Mutations in a minibinder against a putative Se/S carrier domain

The target was a putative Se/S carrier protein-like domain-containing protein from Eubacteriales, possibly represented by a single domain.

Target sequence: MRYKSKETGGEMSECLATMISGNYALAVVNELGREGYRFMVMPTPCRIARAGCGHCIRLPEEHIPVLRNKCNQLGYAISEIYRIVPENNRSRYVRIYPG

The starting design was a helical minibinder of 72 residues: QRRLDLSPEERRARIEKYRPLFERESRIQDRVPGVTPEQMRQYREATEEIALSEDGEQFLRADLRDAEAMAQ

Predicted structure:
């Protein structure tokens, strides 16, 4: 199930948060699932997989602080965060962390 | 880092080759309480797609090592 939230200003951006371990991503998503957040684990797109293939977490931009707090609590570092910018035939990724 | 262009037959052969690694990781992950079937399915689907990429075996073995370390 995908999350839904009301957007101030009428639009919601989604982001990808990369991690060095798929098992860290699974653990974080599981912990946040218990709190009612429905983030998705997916393969990191090749265009942003700078350190190689791996897993990332797809989540609403407004929930980035929630993800950061949980990762700090569990000791699992986020490598990078990208905003997904839709385009006609493909998405563009804009790195917002490290900023 | 690129996904390989594989035929459906080649995809199946690669997934079968790595099945022991998938199964070993799954046995470790089955001990983690509270993981929903949907979360597990999403994770496993992503892991299979990674297995079809360049250097996928290297990443699968590293991911398995991380799972083993987390279980200790």
């Amino acid at each position: 199930m995908r999350y839904k939230s009301k957007e101030t200003g009428g639009e919601m951006s989604e982001c990808l948060a990369t991690m060095i371990s798929g098992n860290y991503a699974l653990a974080v998503v599981n912990e946040l699932g218990r709190e009612g957040y429905r983030f998705m684990v997916m393969p990191t797109p090749c265009r942003i997989a700078r350190a190689g293939c791996g897993h990332c977490i797809r989540l609403p931009e407004e929930h980035i602080p929630v993800l950061r707090n949980k990762c700090n609590q569990l000791g699992y570092a986020i490598s990078e965060i990208y905003r997904i910018v839709p385009e006609n035939n493909r998405s563009r990724y804009v790195r917002i962390y490290p900023g | 880092q690129r996904r390989l262009d594989l035929s459906p037959e080649e995809r199946r052969a690669r997934i079968e080759k790595y099945r022991p690694l998938f199964e070993r990781e799954s046995r470790i992950q089955d001990r983690v309480p509270g993981v929903t079937p949907e979360q597990m399915r999403q994770y496993r689907e992503a892991t299979e797609e990674i297995a079809l990429s360049e250097d996928g075996e290297q990443f699968l073995r590293a991911d398995l090592r991380d799972a083993e370390a987390m279980a200790q």

The site on the target comprised a helix bearing Gly22, Asn23, Tyr24, Leu26 and Asn30, strands bearing Met40 to Pro43 and His55, and loops containing Ser21, Cys53 and Gly54. All structures and outcomes were computed, and no binding measurements contributed. Each round mutated the working design, meaning the best so far, and was compared with it.

Round 1. Binder phenylalanine 59, in helix 3, was changed to tyrosine. Its ring had rested against target Cys53. In the model, the mutation appeared to help binding, and it entered the working design. Tyr59 packed against target Cys53, Gly54 and His55, and formed hydrogen bonds with the His55 side chain and the backbones of Gly22 and His55. The added hydroxyl probably anchored the ring among polar groups that phenylalanine could not engage.

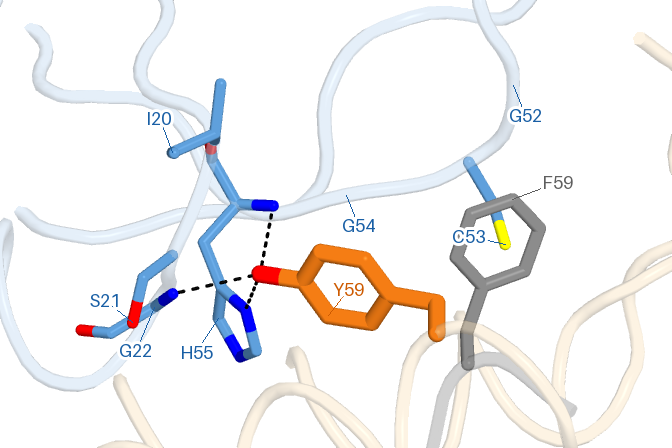
Phenylalanine 59 to tyrosine, with the old side chain gray, the new one orange, and target residues including Gly22, Cys53 and His55 blue. Throughout, dashed lines are the polar contacts of just the one model drawn; a bond that most other predictions lack is treated as absent in the text.

Round 2. In binder helix 2, threonine 47 was changed to histidine and glutamate 49 to isoleucine. Thr47 had hydrogen-bonded to target His55, and Glu49 had lain against target Pro43. Predicted affinity decreased sharply, and the variant was discarded. No reliable complex was obtained. Histidine may have been too bulky beside target His55, but the two mutations could not be separated.

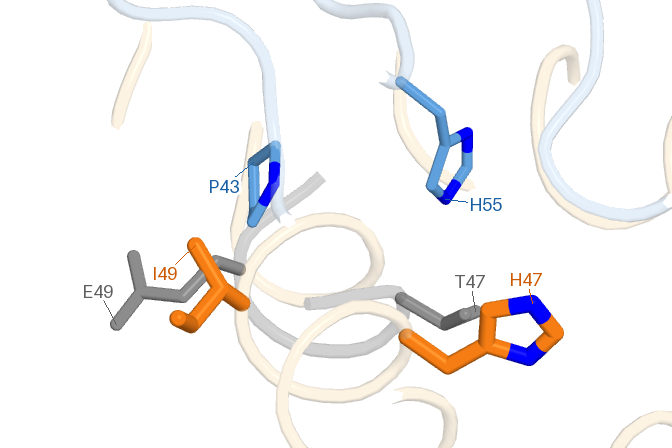
Threonine 47 to histidine and glutamate 49 to isoleucine, with target Pro43 and His55.

Round 3. Binder alanine 46 was changed to valine and tyrosine 59 to glutamine. Ala46, in helix 2, had fitted against target Met42 and Pro43, while Tyr59 had bridged target Gly22 and His55. With both mutations present, the binder's hold was predicted to loosen greatly, and neither was kept. The binder could not be placed with confidence. Crowding by the branched valine or loss of the aromatic ring could each have been responsible.

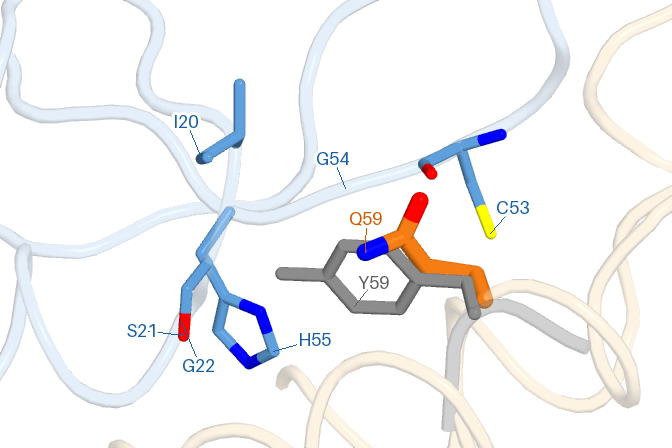
Tyrosine 59 to glutamine, near target Gly22, Cys53, Gly54 and His55.

Round 4. Binder glutamate 49, which packed against target Pro43, was changed to arginine. Much weaker binding was computed, so glutamate stayed. This mutation alone left the model without a dependable binding arrangement. The modest contact with proline did not explain so large an effect, and the charge reversal was only one possible cause.

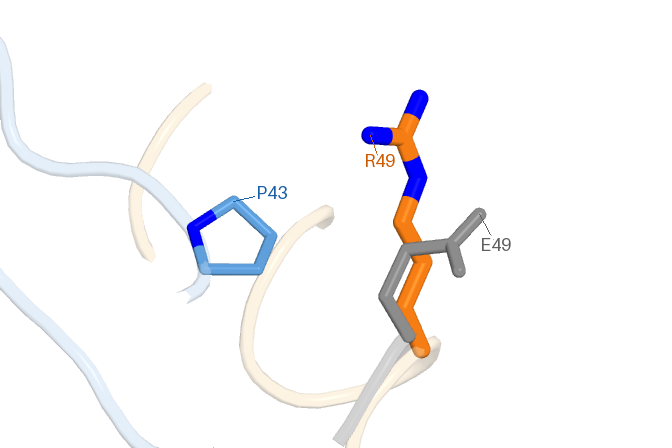
Glutamate 49 to arginine, beside target Pro43.

Round 5. Binder aspartate 66, in helix 3, was changed to glutamate. It had hydrogen-bonded to target Ser21 and touched both Ser21 and Tyr24. Relative to the working design, predicted binding was about the same, and the mutation was not adopted. Glu66 still touched both residues, but its hydrogen bond moved to target Tyr24. The longer acid seemed simply to trade one hydroxyl partner for another.

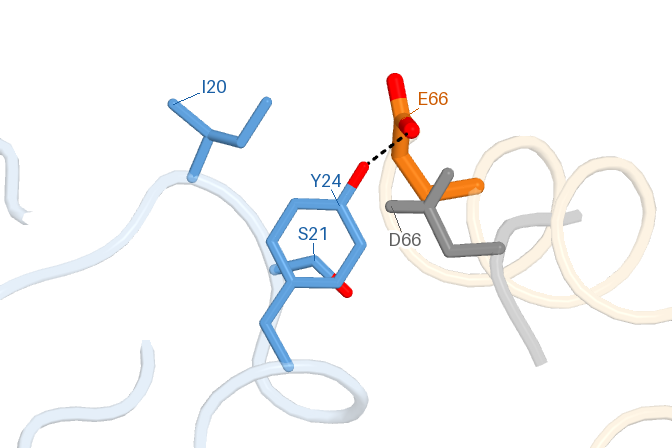
Aspartate 66 to glutamate, with target Ile20, Ser21 and Tyr24.

Round 6. Binder glutamate 49 was changed to aspartate, tyrosine 59 to phenylalanine and methionine 70 to valine. Glu49 had contacted target Pro43, Tyr59 had bonded to target Gly22 and His55, and Met70, in helix 3, had covered target Asn23, Tyr24 and Tyr76. The combination was predicted to be strongly affinity-reducing and was dropped. No convincing complex emerged. Reversing round 1 presumably cost something, but the starting design had accommodated Phe59, so the shorter side chains at 49 or 70 probably contributed.

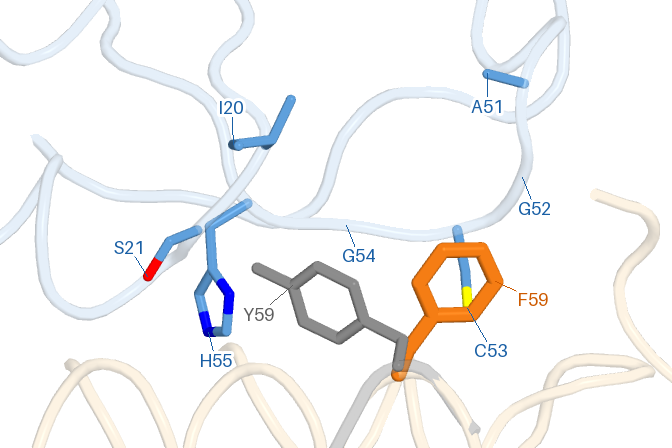
Tyrosine 59 to phenylalanine, overlaid on the earlier design's pose, near target Cys53, Gly54 and His55.

Round 7. Binder glutamine 29, in helix 1, was changed to lysine, and aspartate 66 to glutamate. Gln29 had hydrogen-bonded to target Asn23 and packed against target Leu26, while Asp66 had contacted target Ser21 and Tyr24. The pair appeared to help modelled binding, and both were carried forward. Lys29 kept the glutamine's contacts, and Glu66 bonded to target Tyr24, although binder Glu25, Tyr43 and Asp63 each lost a hydrogen bond to target Asn23. Because Glu66 alone had made little difference, the gain probably came from lysine, alone or together with it. The contacts did not show why.

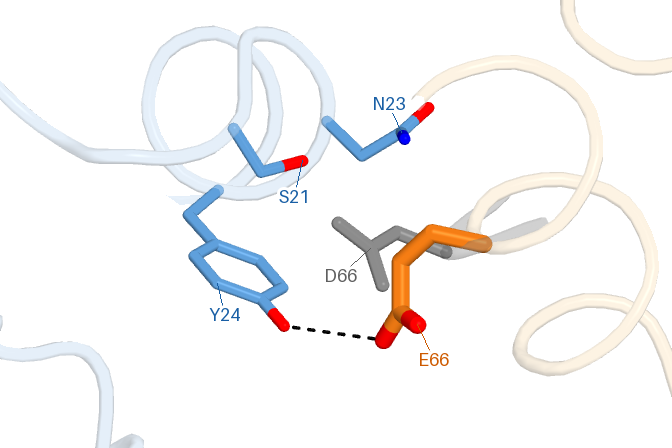
Aspartate 66 to glutamate, with target Ser21, Asn23 and Tyr24.

Round 8. Binder isoleucine 50 was changed to aspartate, aspartate 63 to leucine and methionine 70 to alanine. Ile50, in helix 2, had packed against target Pro43, Gly54 and His55. In helix 3, Asp63 had hydrogen-bonded to target Ser21, Gly22 and Asn23, and Met70 had touched target Asn23 and Tyr24. Predicted affinity fell steeply, and the variant was rejected. Its position on the target was uncertain. Placing a charge at a packing position, removing a polar anchor and trimming the methionine were all plausible causes.

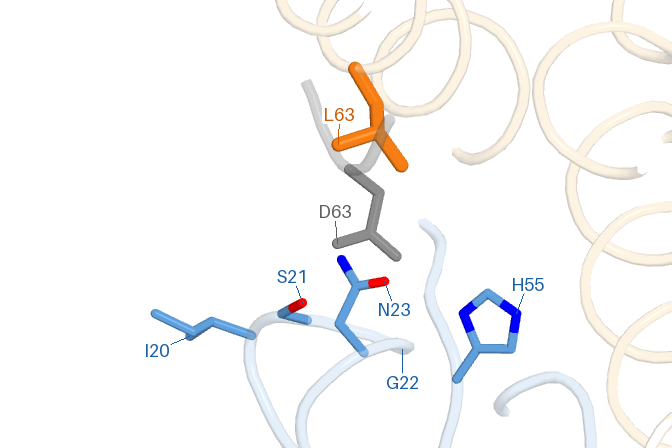
Aspartate 63 to leucine, overlaid on the earlier design's pose, near target Ser21, Gly22 and Asn23.

Round 9. Binder lysine 29, which bonded to target Asn23 and lay against target Leu26, was changed to serine. With serine present, the hold on the target was predicted to slacken greatly, so lysine remained. Ser29 still bonded to Asn23 but no longer reached Leu26. Binder Asp63 also lost its hydrogen bonds to target Asn23, while binder Tyr43 gained one. A hydrogen bond at position 29 thus seemed insufficient without the nonpolar stem that lysine and glutamine supplied.

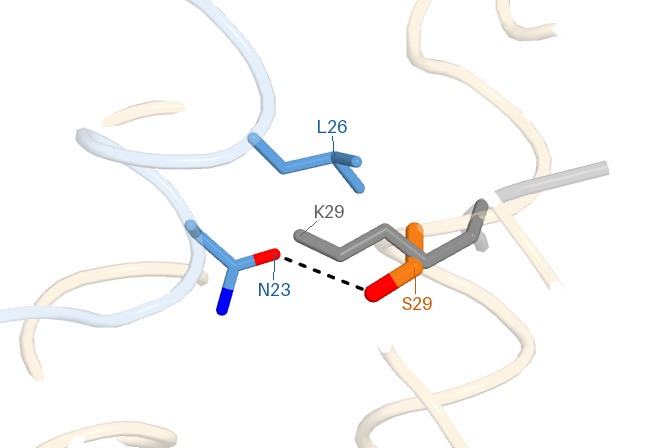
Lysine 29 to serine, with target Asn23 and Leu26.

Round 10. Binder glycine 34 was changed to proline, alanine 46 to serine and aspartate 63 to leucine. Gly34, in a loop, had only grazed target Asn30 and Arg34. Ala46 had packed against target Met42 and Pro43, and Asp63 had bonded to target Ser21, Gly22 and Asn23. Far weaker binding was computed, and nothing was retained. The model did not settle on a credible complex. Leucine again removed the polar group at 63, but a stiffened loop or a hydroxyl against a nonpolar patch could also have mattered.

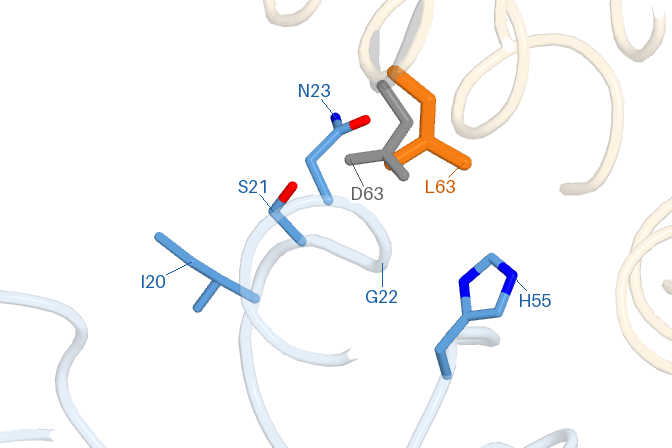
Aspartate 63 to leucine, superimposed on the earlier design's pose, with target Ser21, Gly22, Asn23 and His55.

Round 11. Binder lysine 29 was changed to threonine and serine 53 to proline. Lys29 had contacted target Asn23 and Leu26, and Ser53, in a loop, had rested on target Cys53. The variant was predicted to be a much poorer binder than the working design and was set aside. It had no trustworthy placement. Threonine, like serine, may have been too short to reach target Leu26, though proline could also have distorted the loop.

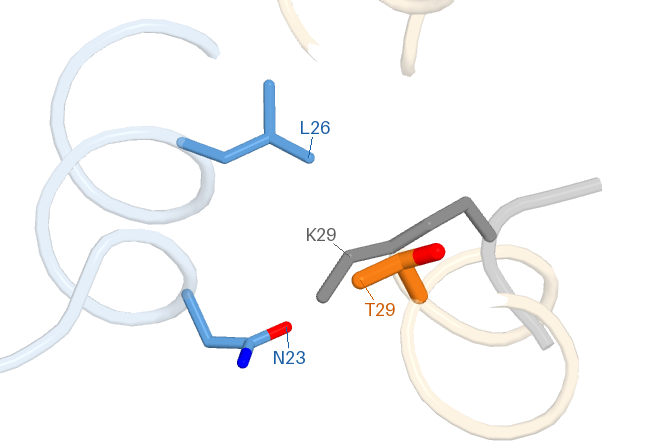
Lysine 29 to threonine, with target Asn23 and Leu26.

Round 12. Binder tyrosine 43, in helix 2, was changed to phenylalanine, and aspartate 63 to asparagine. Tyr43 had packed against target Gly22, Leu26 and His55, and Asp63 had bonded to target Ser21, Gly22 and Asn23. The pair was predicted to be affinity-enhancing and joined the working design. Phe43 preserved the ring's packing. Asn63 kept the bond to the target Gly22 backbone and its own backbone bond to target Asn23, while binder Glu66 gained hydrogen bonds to target Ser21 and Asn23. Removing the charge at 63 may have let the neighboring acid move in, but neither mutation was tested alone.

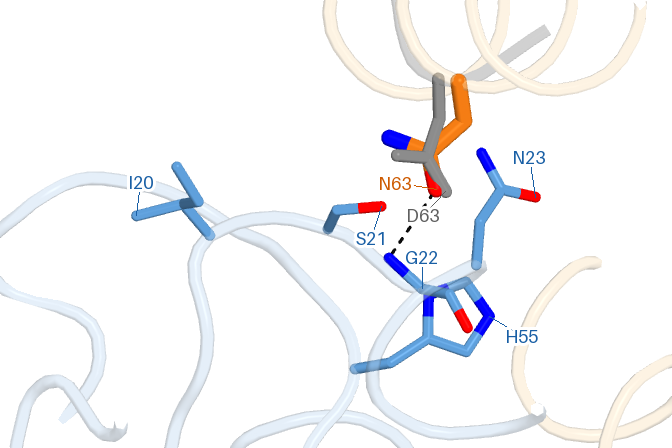
Aspartate 63 to asparagine, with target Ser21, Gly22, Asn23 and His55.

Round 13. Binder valine 35 was changed to isoleucine, phenylalanine 43 to tyrosine and threonine 47 to serine. Val35, in a loop, had made only marginal contact with target Asn30. Phe43 had packed against target Gly22, Leu26 and His55, and Thr47 had bonded to His55. The set appeared to help computed binding, and all three were kept. Ile35 packed against target Leu26 and Asn30, Tyr43 added a bond from its backbone to target His55, and Ser47 preserved the threonine's hydrogen bond. Binder Gln42 also gained a bond to the target Val41 backbone, and binder Asn63 one to target Asn23. Fuller coverage of Leu26 was a plausible benefit, although the credit could not be divided.

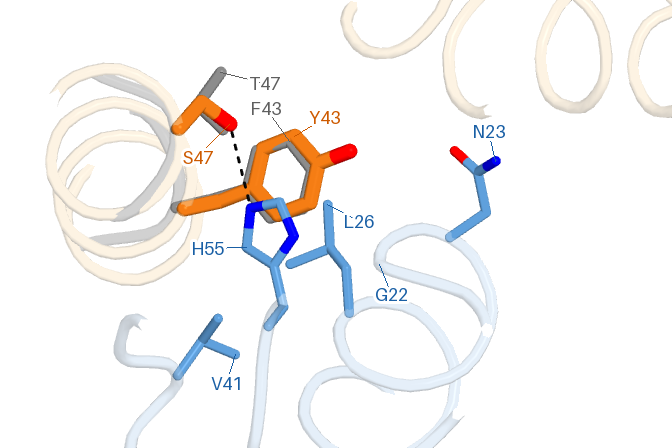
Phenylalanine 43 to tyrosine and threonine 47 to serine, near target Gly22, Leu26 and His55.

Round 14. Binder glycine 34 was changed to alanine, isoleucine 50 to threonine and glutamate 66 to alanine. Gly34 had brushed target Asn30 and Arg34, Ile50 had packed against target Cys53, Gly54 and His55, and Glu66 had bonded to target Ser21, Asn23 and Tyr24. Predicted affinity dropped substantially, and the working design stood. No reliable complex was found. Alanine could not supply the glutamate's hydrogen bonds and threonine offered less nonpolar surface, so either might have contributed.

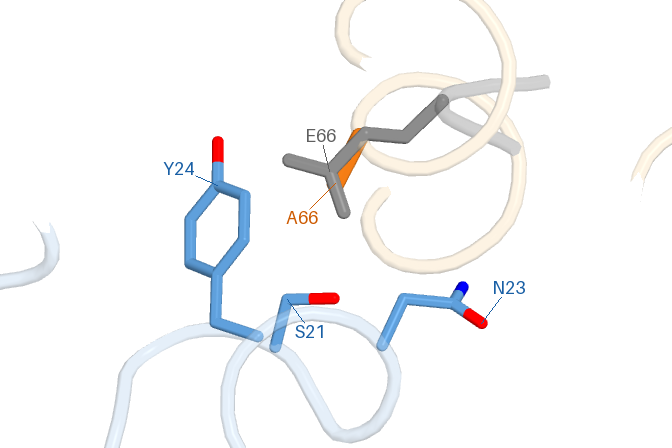
Glutamate 66 to alanine, with target Ser21, Asn23 and Tyr24.

Round 15. Binder glutamine 42, in helix 2, was changed to methionine, and tyrosine 59 to valine. Gln42 had touched target Met40 and bonded to the target Val41 backbone, while Tyr59 had spanned target Gly22 and Cys53 to His55. With these mutations, the predicted hold loosened greatly, and both were abandoned. The binding arrangement was unresolved. Each mutation removed a hydrogen-bonding group, and valine also lacked the ring's reach.

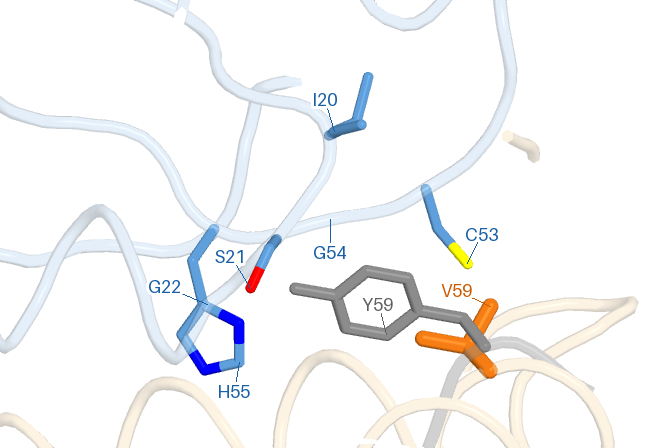
Tyrosine 59 to valine, overlaid on the earlier design's pose, near target Gly22, Cys53 and His55.

Round 16. Binder lysine 29 was changed to glutamate, serine 53 to alanine and glutamate 66 to glutamine. Lys29 had contacted target Asn23 and Leu26, Ser53 had scarcely met target Cys53, and Glu66 had bonded to target Ser21, Asn23 and Tyr24. Much weaker binding was computed, and the variant was not kept. It could not be confidently positioned. Glutamate resembles the tolerated glutamine in length, so any harm at 29 more likely came from charge, though neutralizing position 66 was another candidate.

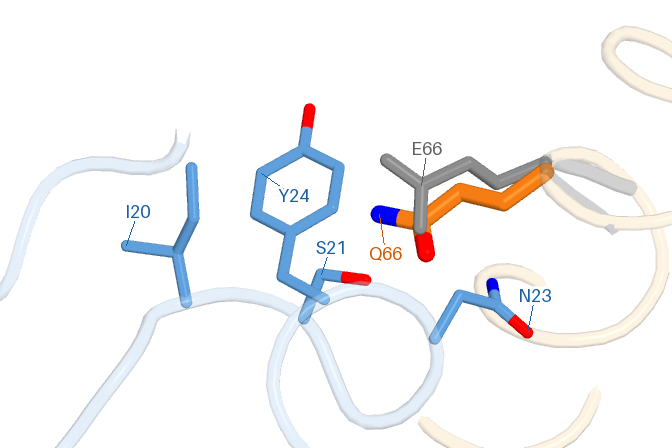
Glutamate 66 to glutamine, overlaid on the earlier design's pose, with target Ser21, Asn23 and Tyr24.

Round 17. Binder glutamate 25, in helix 1, was changed to isoleucine, and alanine 67, in helix 3, to asparagine. Both had lain at the fringe of target Asn23. The variant was predicted to bind far more poorly than the working design and was discarded. No dependable complex resulted, and such faint original contacts did not explain the loss.

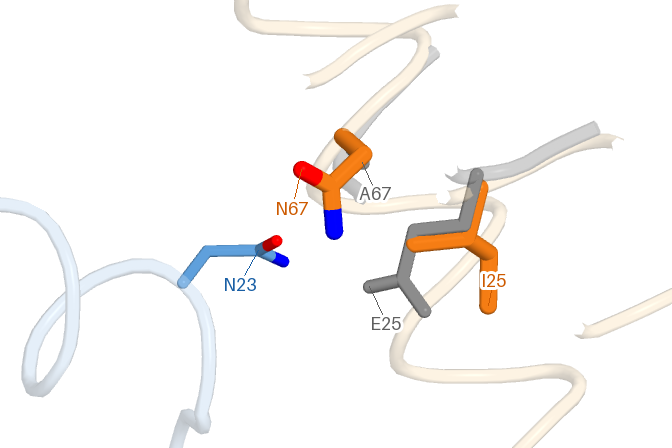
Glutamate 25 to isoleucine and alanine 67 to asparagine, overlaid on the earlier design's pose, beside target Asn23.

The best design overall came from round 13. It differed from the start by Lys29, Ile35, Ser47, Tyr59, Asn63 and Glu66, and was predicted to bind far better, with a confidently modelled interface.

Final sequence: QRRLDLSPEERRARIEKYRPLFERESRIKDRVPGITPEQMRQYREASEEIALSEDGEQYLRANLREAEAMAQ

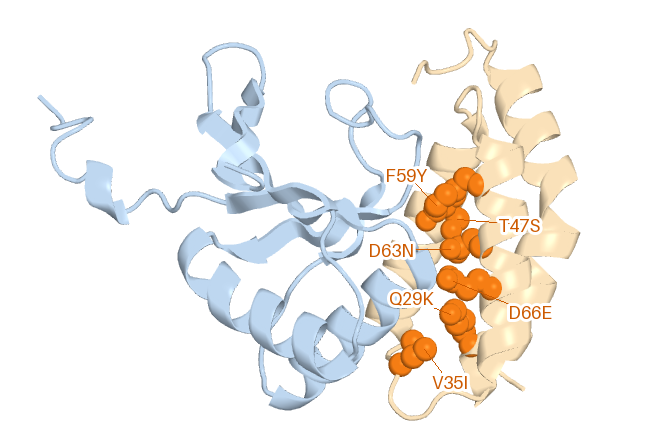
The final complex, with the target pale blue, the binder pale orange, and side chains that differ from the start as orange spheres.

The predictions favored a binder that combined close packing around target Leu26 and His55 with hydrogen bonds along target Ser21 to Tyr24. The clearest preference was for tyrosine at binder position 59, with its ring against target Cys53 to His55 and its hydroxyl available for bonding. Binder position 29 favored lysine, long enough to reach target Leu26 while bonding to Asn23. The best model also covered target Leu26 with isoleucine at binder position 35 and an aromatic ring at 43. Along binder helix 2 it had a small nonpolar residue at 46, a small hydroxyl side chain at 47 and isoleucine at 50. Binder Asn63 and Glu66 served the target's polar stretch.

Single mutations argued against serine at binder position 29 and arginine at 49, where glutamate was retained throughout. On the weaker evidence of combined mutations, the predictions also disfavored nonaromatic residues at 59, leucine at 63, polar residues at 50, replacement of Gly34 or Ala46, and shortening of Met70.